Scientist: The starting design is an antibody Fv against an HPr family phosphocarrier protein from Bacillaceae.

Target: MVKQTILLQGDYHHLKRISEIVREASKFQSEMTLYTSVFNKTINLKSILRLLSLPLQKGAEVTVVAMGTDEQEAITAVVNKL

Starting design: VH: QVQLQESGPGLVKPSETLSLTCTVSGFSPGLQLWHWVRQAPGKGLEWLGVIDSQGYVDYNTPFTSRLTISVDTSKNQFSLKLSSVTAADTAVYYCARLTTILRVHWGQGTLVTVSS VL: EIVLTQSPDFQSVTPKEKVTITCRASQSVYDDLHWYQQKPDQSPKLLIKHATELESGIPSRFSGSGSGTDFTLTINSLEAEDAATYYCQQWDNSRLTFGQGTKLEIK

This is the structural model for those sequences.
Amino acid sequence: MVKQTILLQGDYHHLKRISEIVREASKFQSEMTLYTSVFNKTINLKSILRLLSLPLQKGAEVTVVAMGTDEQEAITAVVNKL
Amino acid sequence: QVQLQESGPGLVKPSETLSLTCTVSGFSPGLQLWHWVRQAPGKGLEWLGVIDSQGYVDYNTPFTSRLTISVDTSKNQFSLKLSSVTAADTAVYYCARLTTILRVHWGQGTLVTVSS
Amino acid sequence: EIVLTQSPDFQSVTPKEKVTITCRASQSVYDDLHWYQQKPDQSPKLLIKHATELESGIPSRFSGSGSGTDFTLTINSLEAEDAATYYCQQWDNSRLTFGQGTKLEIK
């Protein structure tokens, strides 16, 4: 299991932007989640609907978690999209 | 190329459950969001709900108590059940993939009539 | 829920004229506004995505503009085949809505 805490570089309430993030996460076999204390929620990064339900804004602090055989590659790739 | 086809009974009795299946062919890996949309005769488009490949759903508010959307990824199918139907549920029902960063696809639509 | 209000509900138009259809959102949808064409007895067809992006295979006489709450679909030189009903559509917080539709007829 690897995790990384970051500040979001953009707003993620647009279907286009969220679809890009989910597409990237879906390339990997690892389970991937995003946690934010602002909403006290853990969200499946492979689910467009779960990400759409969470109005993440630029500057929000989030923790990305990846768990699986490709976890390091997964977290690096997905964090670079956030 | 992705194709969607609705199937199910064209006639449903009042108070019973309307049940439809959408079969997806030409499946493309990646983003899979499957919607149900309906259109009453002479009326506009009405969104019913959506399901993703992880099985999460969201329903349009008027339908939350009567609507169930499910997915069977092993069969490339997703389904609609609408309980306690009335004549107001008579419509053409569409299944669709509406993810605009991919190509949008609609089924041909199937008319479901609610009548005794 | 975001309500999309189109104007006009109906328009009778002459071929070769410029046609403008508007869509107003009850709150900002940014650029997440899309336009569909539906001909009688057919499924809807995507014309414009993300307010301004012409979908592949759609004639260049169609264009979209706007952002936030006020959006416009333009048909620059109307052809007879453009007689149809047009819908705007948005998708915010997993809740998708359509405008009520604008029906275009040819004079």
């Amino acid at each position: 299991m690897v995790k990384q805490t970051i500040l979001l570089q953009g707003d993620y309430h647009h279907l286009k932007r969220i679809s890009e993030i989910v597409r990237e996460a879906s390339k990997f076999q690892s389970e991937m989640t995003l946690y934010t204390s602002v909403f006290n929620k853990t969200i499946n990064l492979k689910s467009i609907l779960r990400l759409l339900s969470l109005p993440l804004q630029k500057g929000a602090e989030v923790t990305v978690v990846a768990m699986g055989t490709d976890e390091q590659e997964a977290i690096t790739a997905v964090v670079n999209k956030l | 190329q992705v194709q969607l086809q609705e199937s199910g009974p064209g006639l449903v009795k009042p108070s019973e459950t309307l049940s439809l299946t959408c079969t997806v062919s030409g499946f493309s890996p990646g983003l899979q969001l499957w919607h149900w949309v309906r259109q009453a005769p002479g009326k506009g488009l009405e969104w019913l709900g959506v399901i993703d490949s992880q099985g999460y759903v969201d329903y349009n508010t008027p339908f939350t108590s009567r609507l169930t959307i499910s997915v069977d990824t092993s069969k490339n199918q997703f389904s609609l059940k609408l309980s306690s139907v009335t004549a107001a549920d008579t419509a053409v029902y569409y299944c669709a993939r509406l993810t605009t960063i991919l190509r949008v696809h609609w089924g041909q639509g199937t008319l479901v009539t609610v009548s005794s | 829920e975001i309500v999309l209000t189109q104007s006009p509900d109906f328009q009778s138009v002459t071929p070769k004229e410029k046609v403008t259809i508007t869509c107003r959102a009850s709150q900002s949808v940014y650029d997440d506004l899309h336009w569909y064409q539906q001909k009688p007895d057919q499924s809807p067809k995507l014309l414009i995505k993300h307010a301004t992006e012409l979908e592949s295979g759609i004639p260049s006489r169609f264009s979209g503009s706007g952002s936030g709450t006020d959006f416009t679909l333009t048909i620059n030189s109307l052809e007879a085949e453009d007689a149809a009903t047009y819908y705007c559509q948005q998708w915010d917080n997993s809740r998708l809505t359509f405008g009520q539709g604008t029906k275009l007829e040819i004079k």

How does it sit?

Colleague: Every structure and binding effect here comes from computation, not experiment. With each chain numbered sequentially, heavy-chain L33, V50, D52 and Y56 surround the target's helical L49, while heavy-chain Q54 reaches the neighboring strand and loop. Heavy-chain L31 and I101 meet the helix carrying target S19. Light-chain Y30 and D32 hydrogen-bond to target H13 and H14 respectively, and light-chain W91 rests against target L15 and L52.

Scientist: Does heavy-chain Y56K, in CDR-H2, improve, impair or maintain binding?

Colleague: It likely impairs it severely. Tyrosine covers target S47, L49 and R50, whereas lysine yields no reliable binding pose. Losing the broad ring and bringing positive charge near that arginine may both contribute.

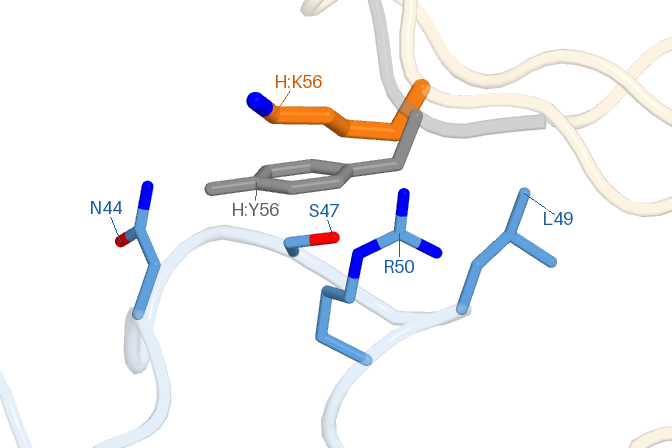
Heavy-chain Y56K, old side chain gray and new orange, with target N44, S47, L49 and R50 in blue. The close-ups each come from a single predicted structure, whose polar contacts are dashed; the text goes by what most predictions agree on, which may be fewer bonds.

Scientist: Is heavy-chain L33D, in CDR-H1, a stronger binder?

Colleague: No, it is predicted to be far weaker. Leucine lies against target I48 and L49; with aspartate, the complex's arrangement is uncertain. Burying a charge against those hydrophobic residues is probably costly.

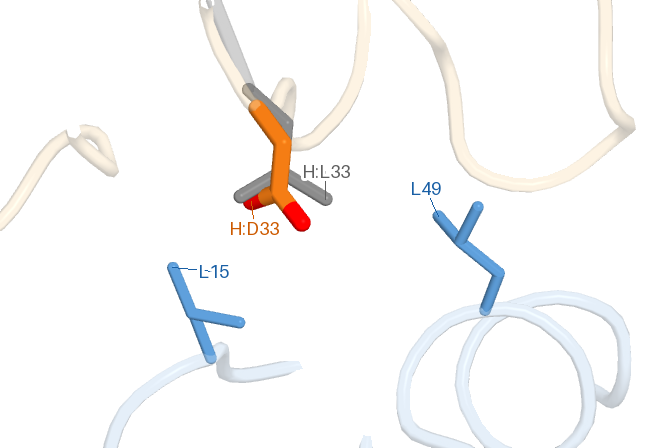
Heavy-chain L33D with target L15 and L49, the old binder overlaid on the new pose.

Scientist: Is light-chain Y30D, in CDR-L1, worth synthesizing for tighter binding?

Colleague: Yes, predicted binding improves, and this becomes the working design. Tyrosine's contacts with target H13 and H14 disappear, aspartate finds no steady partner, and light-chain D32 loses its hydrogen bond to target H14. These losses don't explain the gain.

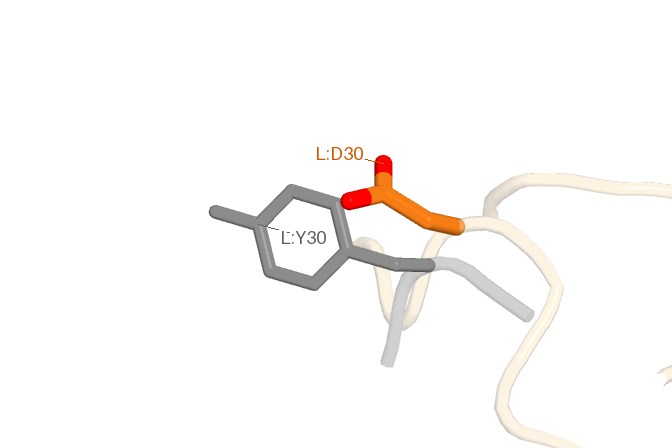
Light-chain Y30D, the old binder overlaid on the new pose.

Scientist: Would heavy-chain T99N, in CDR-H3, help or hurt?

Colleague: Neither, by prediction, so threonine stays. It only grazes target L15, while asparagine hydrogen-bonds to target S19 and light-chain W91 gains contact with target L49 and L52. The new bond may merely repay the cost of displacing water.

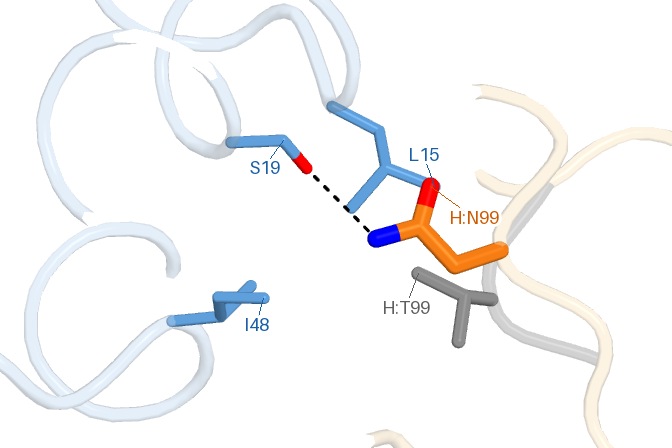
Heavy-chain T99N with target L15, S19 and I48.

Scientist: Does heavy-chain Q54S, in CDR-H2, weaken binding?

Colleague: Yes, it is expected to. Glutamine lies along target loop residues K46 and S47. Serine hardly reaches S47, and heavy-chain Y56 loses contact with that residue, suggesting serine is too short to support this patch.

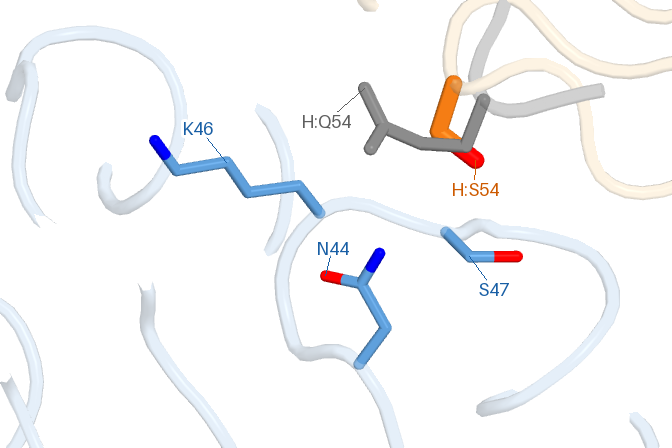
Heavy-chain Q54S with target N44, K46 and S47.

Scientist: What is your estimate for heavy-chain Y56H?

Colleague: It likely impairs binding badly. Tyrosine's packing across target S47, L49 and R50 gives way to no dependable pose. Since histidine and lysine both fare poorly, the large aromatic surface seems important.

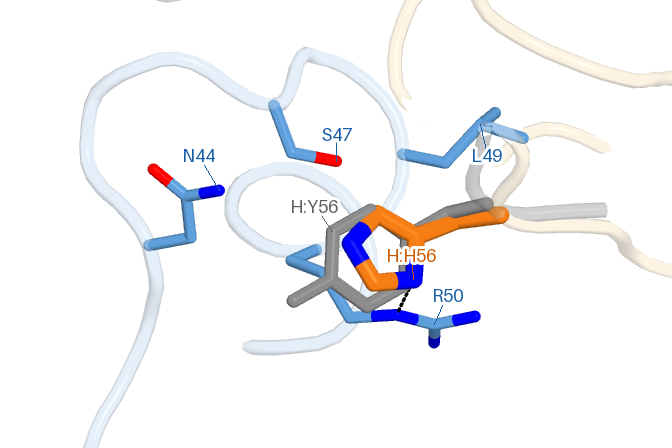
Heavy-chain Y56H with target N44, S47, L49 and R50.

Scientist: Is heavy-chain G30V, in CDR-H1, stronger than the working design?

Colleague: No, it is modelled as about equivalent, so glycine remains. Glycine skims target V22 and S26; valine settles against S26, apparently too small an addition to matter.

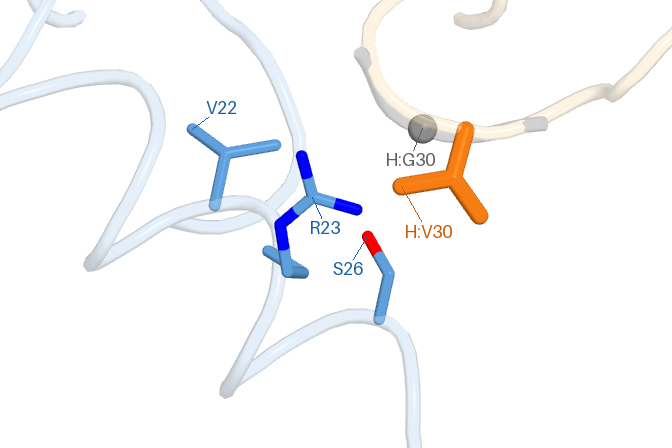
Heavy-chain G30V with target V22, R23 and S26.

Scientist: Would heavy-chain I101T, in CDR-H3, be worth making?

Colleague: Yes, computed binding improves, and the replacement carries forward. In the working design, isoleucine has no consistent target contact. Threonine meets target R23, the heavy-chain T100 backbone hydrogen-bonds to that arginine, and heavy-chain L102 gains target L15 and K16. A smaller, polar side chain may let the loop settle against the helix.

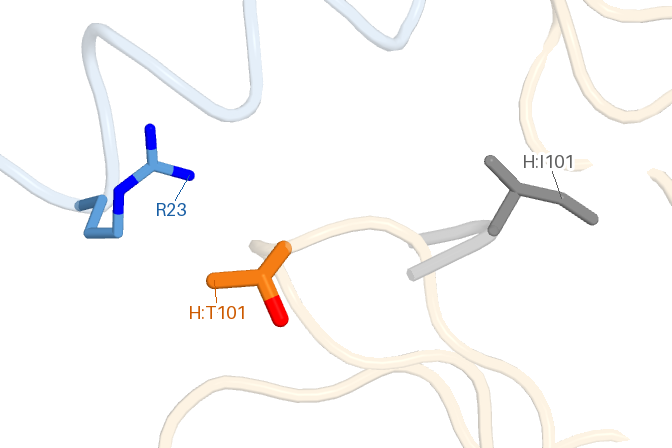
Heavy-chain I101T with target R23, the old binder overlaid on the new pose.

Scientist: Does heavy-chain D52F, in CDR-H2, help or hurt?

Colleague: It is predicted to hurt greatly. Aspartate hydrogen-bonds to target S47 and the backbone of target L49, also packing against that leucine. Phenylalanine gives no trustworthy pose, plausibly because its ring crowds the site and cannot supply those bonds.

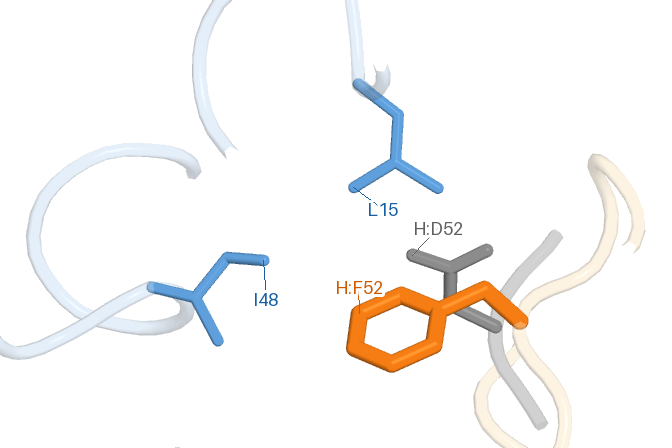
Heavy-chain D52F with target L15 and I48, the old binder overlaid on the new pose.

Scientist: Does heavy-chain L98V, in CDR-H3, weaken binding?

Colleague: Yes, in the prediction. Leucine brushes target L15, while the shorter valine makes no lasting contact. Heavy-chain T100 loses its backbone bond to target R23, and light-chain D92 loses its hold on target H14. Leucine may therefore help position the surrounding loops.

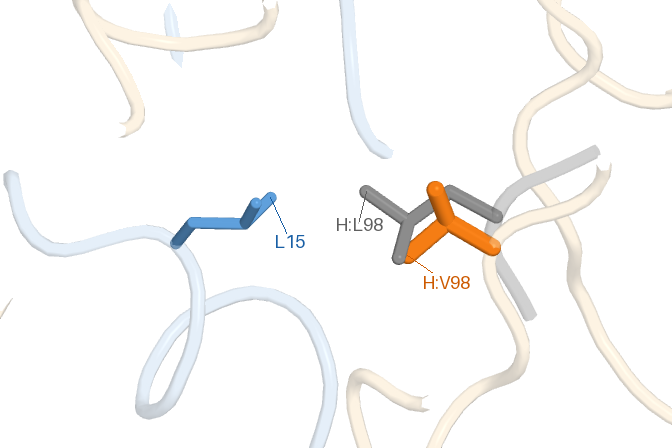
Heavy-chain L98V with target L15.

Scientist: How would heavy-chain T100Q, in the same loop, affect binding?

Colleague: It likely impairs it. Threonine's backbone bond to target R23 disappears, and glutamine finds no stable partner. Heavy-chain L31 and L98 gain target S19 and L15 respectively, but light-chain D92 loses its packing against target H14 and its backbone bond with target L15. The longer side chain perhaps shifts the fit.

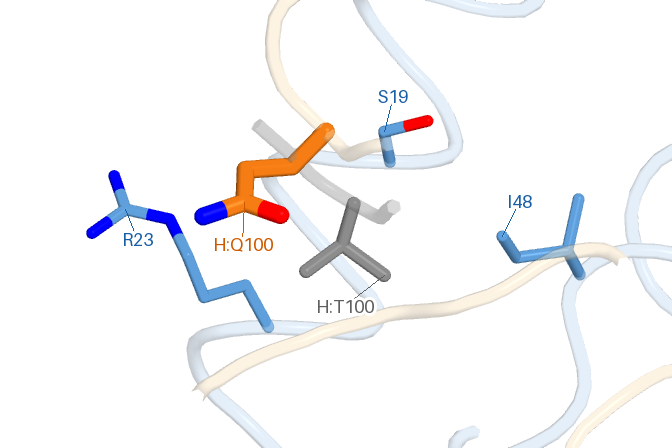
Heavy-chain T100Q with target S19, R23 and I48.

Scientist: Does heavy-chain Q54N make a stronger binder?

Colleague: No, modelled binding is weaker. Glutamine here hydrogen-bonds to target N44 and rests on K46 and S47. Asparagine only grazes them, and heavy-chain D52 loses its bond to the target L49 backbone. The amide is preserved, so, as with serine, reach seems to be the problem.

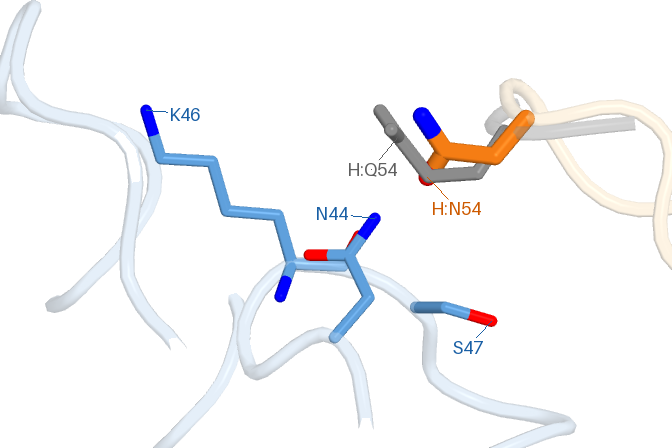
Heavy-chain Q54N with target N44, K46 and S47.

Scientist: Is light-chain D92L, in CDR-L3, worth synthesizing?

Colleague: Probably not; predicted binding looks unchanged, so aspartate stays. Leucine gives up the hydrogen bond to target H14 but keeps the packing there and the backbone-to-backbone bond with target L15, which heavy-chain L33 now touches. The retained contacts may be the more important ones.

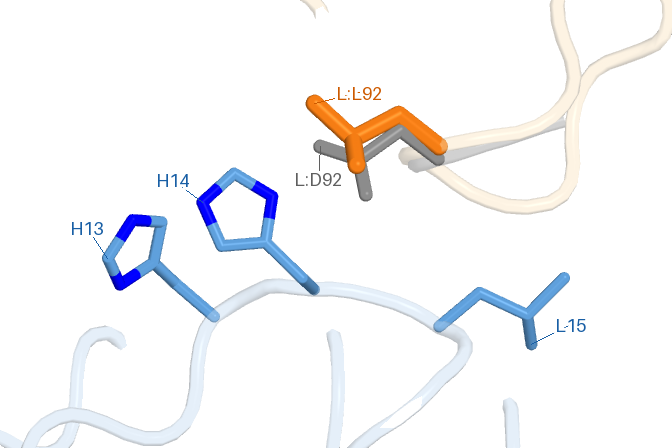
Light-chain D92L with target H13, H14 and L15.

Scientist: Would the neighboring light-chain N93Y help or hurt?

Colleague: It is expected to hurt. Asparagine skims target L52, and tyrosine adds only a glancing touch on target H13. Heavy-chain L33 and T100 gain packing, but hydrogen bonds to target R23 and H14 vanish, as does heavy-chain L102's contact with target K16. The added bulk may displace better interactions.

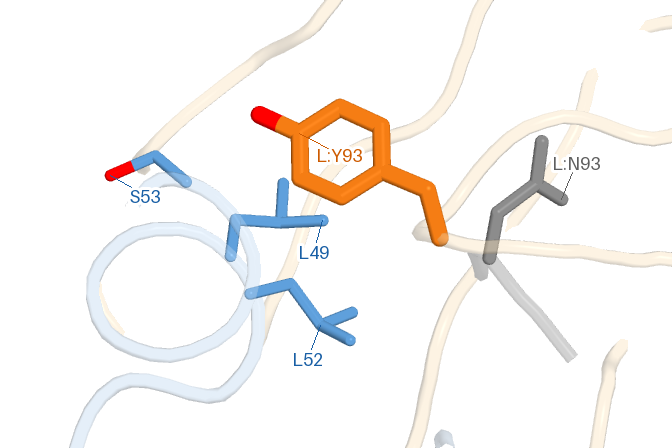
Light-chain N93Y with target L49, L52 and S53.

Scientist: Does light-chain D32F, in CDR-L1, weaken binding?

Colleague: Yes, computed binding drops. Aspartate lightly touches target L15 and K16. Phenylalanine leans on target H14, while light-chain D92 loses its contacts with that histidine and its backbone bond with target L15. The ring seems to gain its contact at a neighbor's expense.

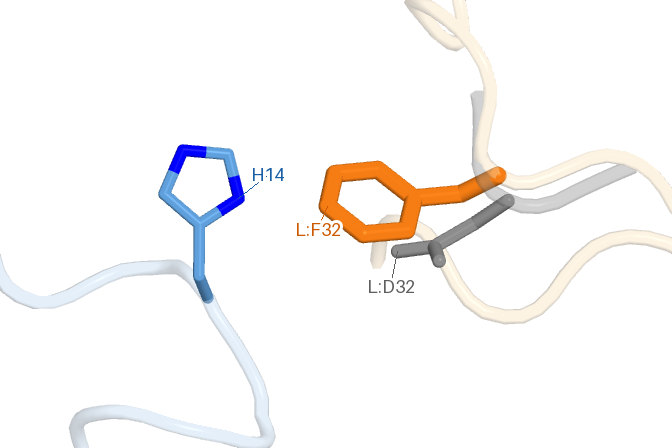
Light-chain D32F with target H14, the old binder overlaid on the new pose.

Scientist: Does heavy-chain L31P, in CDR-H1, improve, impair or maintain binding?

Colleague: It likely improves it, and this step is kept. Leucine by now rests only against target S26. Proline contacts both V22 and S26 on that helix, and heavy-chain T100 gains target S19. Proline's constrained backbone may hold the loop in a suitable shape.

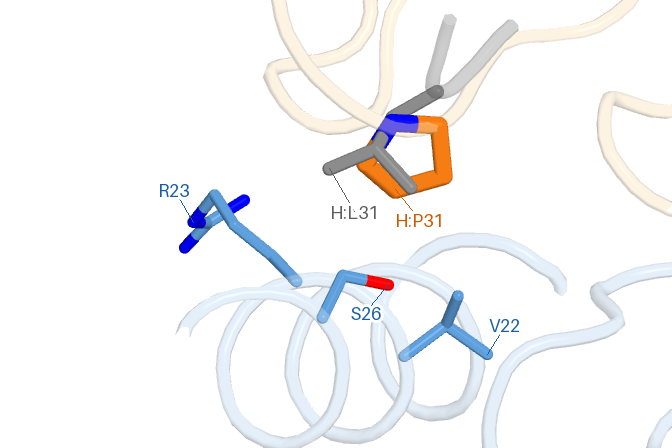
Heavy-chain L31P with target V22, R23 and S26.

Scientist: Which design ranks highest overall?

Colleague: The one combining light-chain Y30D with heavy-chain L31P/I101T. It is predicted to bind far better than the start, with a confidently modelled interface.

Final design: VH: QVQLQESGPGLVKPSETLSLTCTVSGFSPGPQLWHWVRQAPGKGLEWLGVIDSQGYVDYNTPFTSRLTISVDTSKNQFSLKLSSVTAADTAVYYCARLTTTLRVHWGQGTLVTVSS VL: EIVLTQSPDFQSVTPKEKVTITCRASQSVDDDLHWYQQKPDQSPKLLIKHATELESGIPSRFSGSGSGTDFTLTINSLEAEDAATYYCQQWDNSRLTFGQGTKLEIK

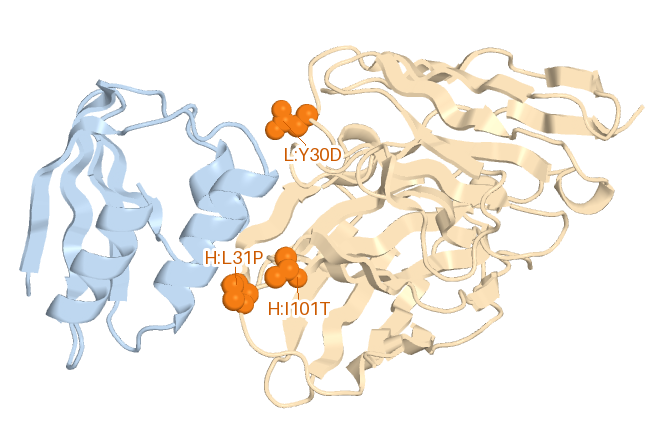
The final complex, target pale blue and binder pale orange, with side chains that differ from the start as orange spheres.

Scientist: What does this target want from a binder?

Colleague: The predictions favor hydrophobic heavy-chain L33 and V50 around target L49, alongside a large aromatic at heavy-chain 56, a compact hydrogen-bond acceptor at 52 and glutamine's reach at 54. Along the target helix from L15 to S26, they favor heavy-chain proline at 31, threonines at 100 and 101, and leucines at 98 and 102.

On the light-chain side, the favored design has D30 against target H14, D31 in a salt bridge with target K16, and W91 against target L15. Light-chain 92 accepts aspartate or leucine, both preserving the backbone bond to target L15.

The predictions argue most strongly against charge at heavy-chain 33, a bulky ring at 52, and lysine or histidine at 56. They also disfavor shortening heavy-chain 54 or 98, lengthening heavy-chain 100, and placing aromatic bulk at light-chain 32 or 93.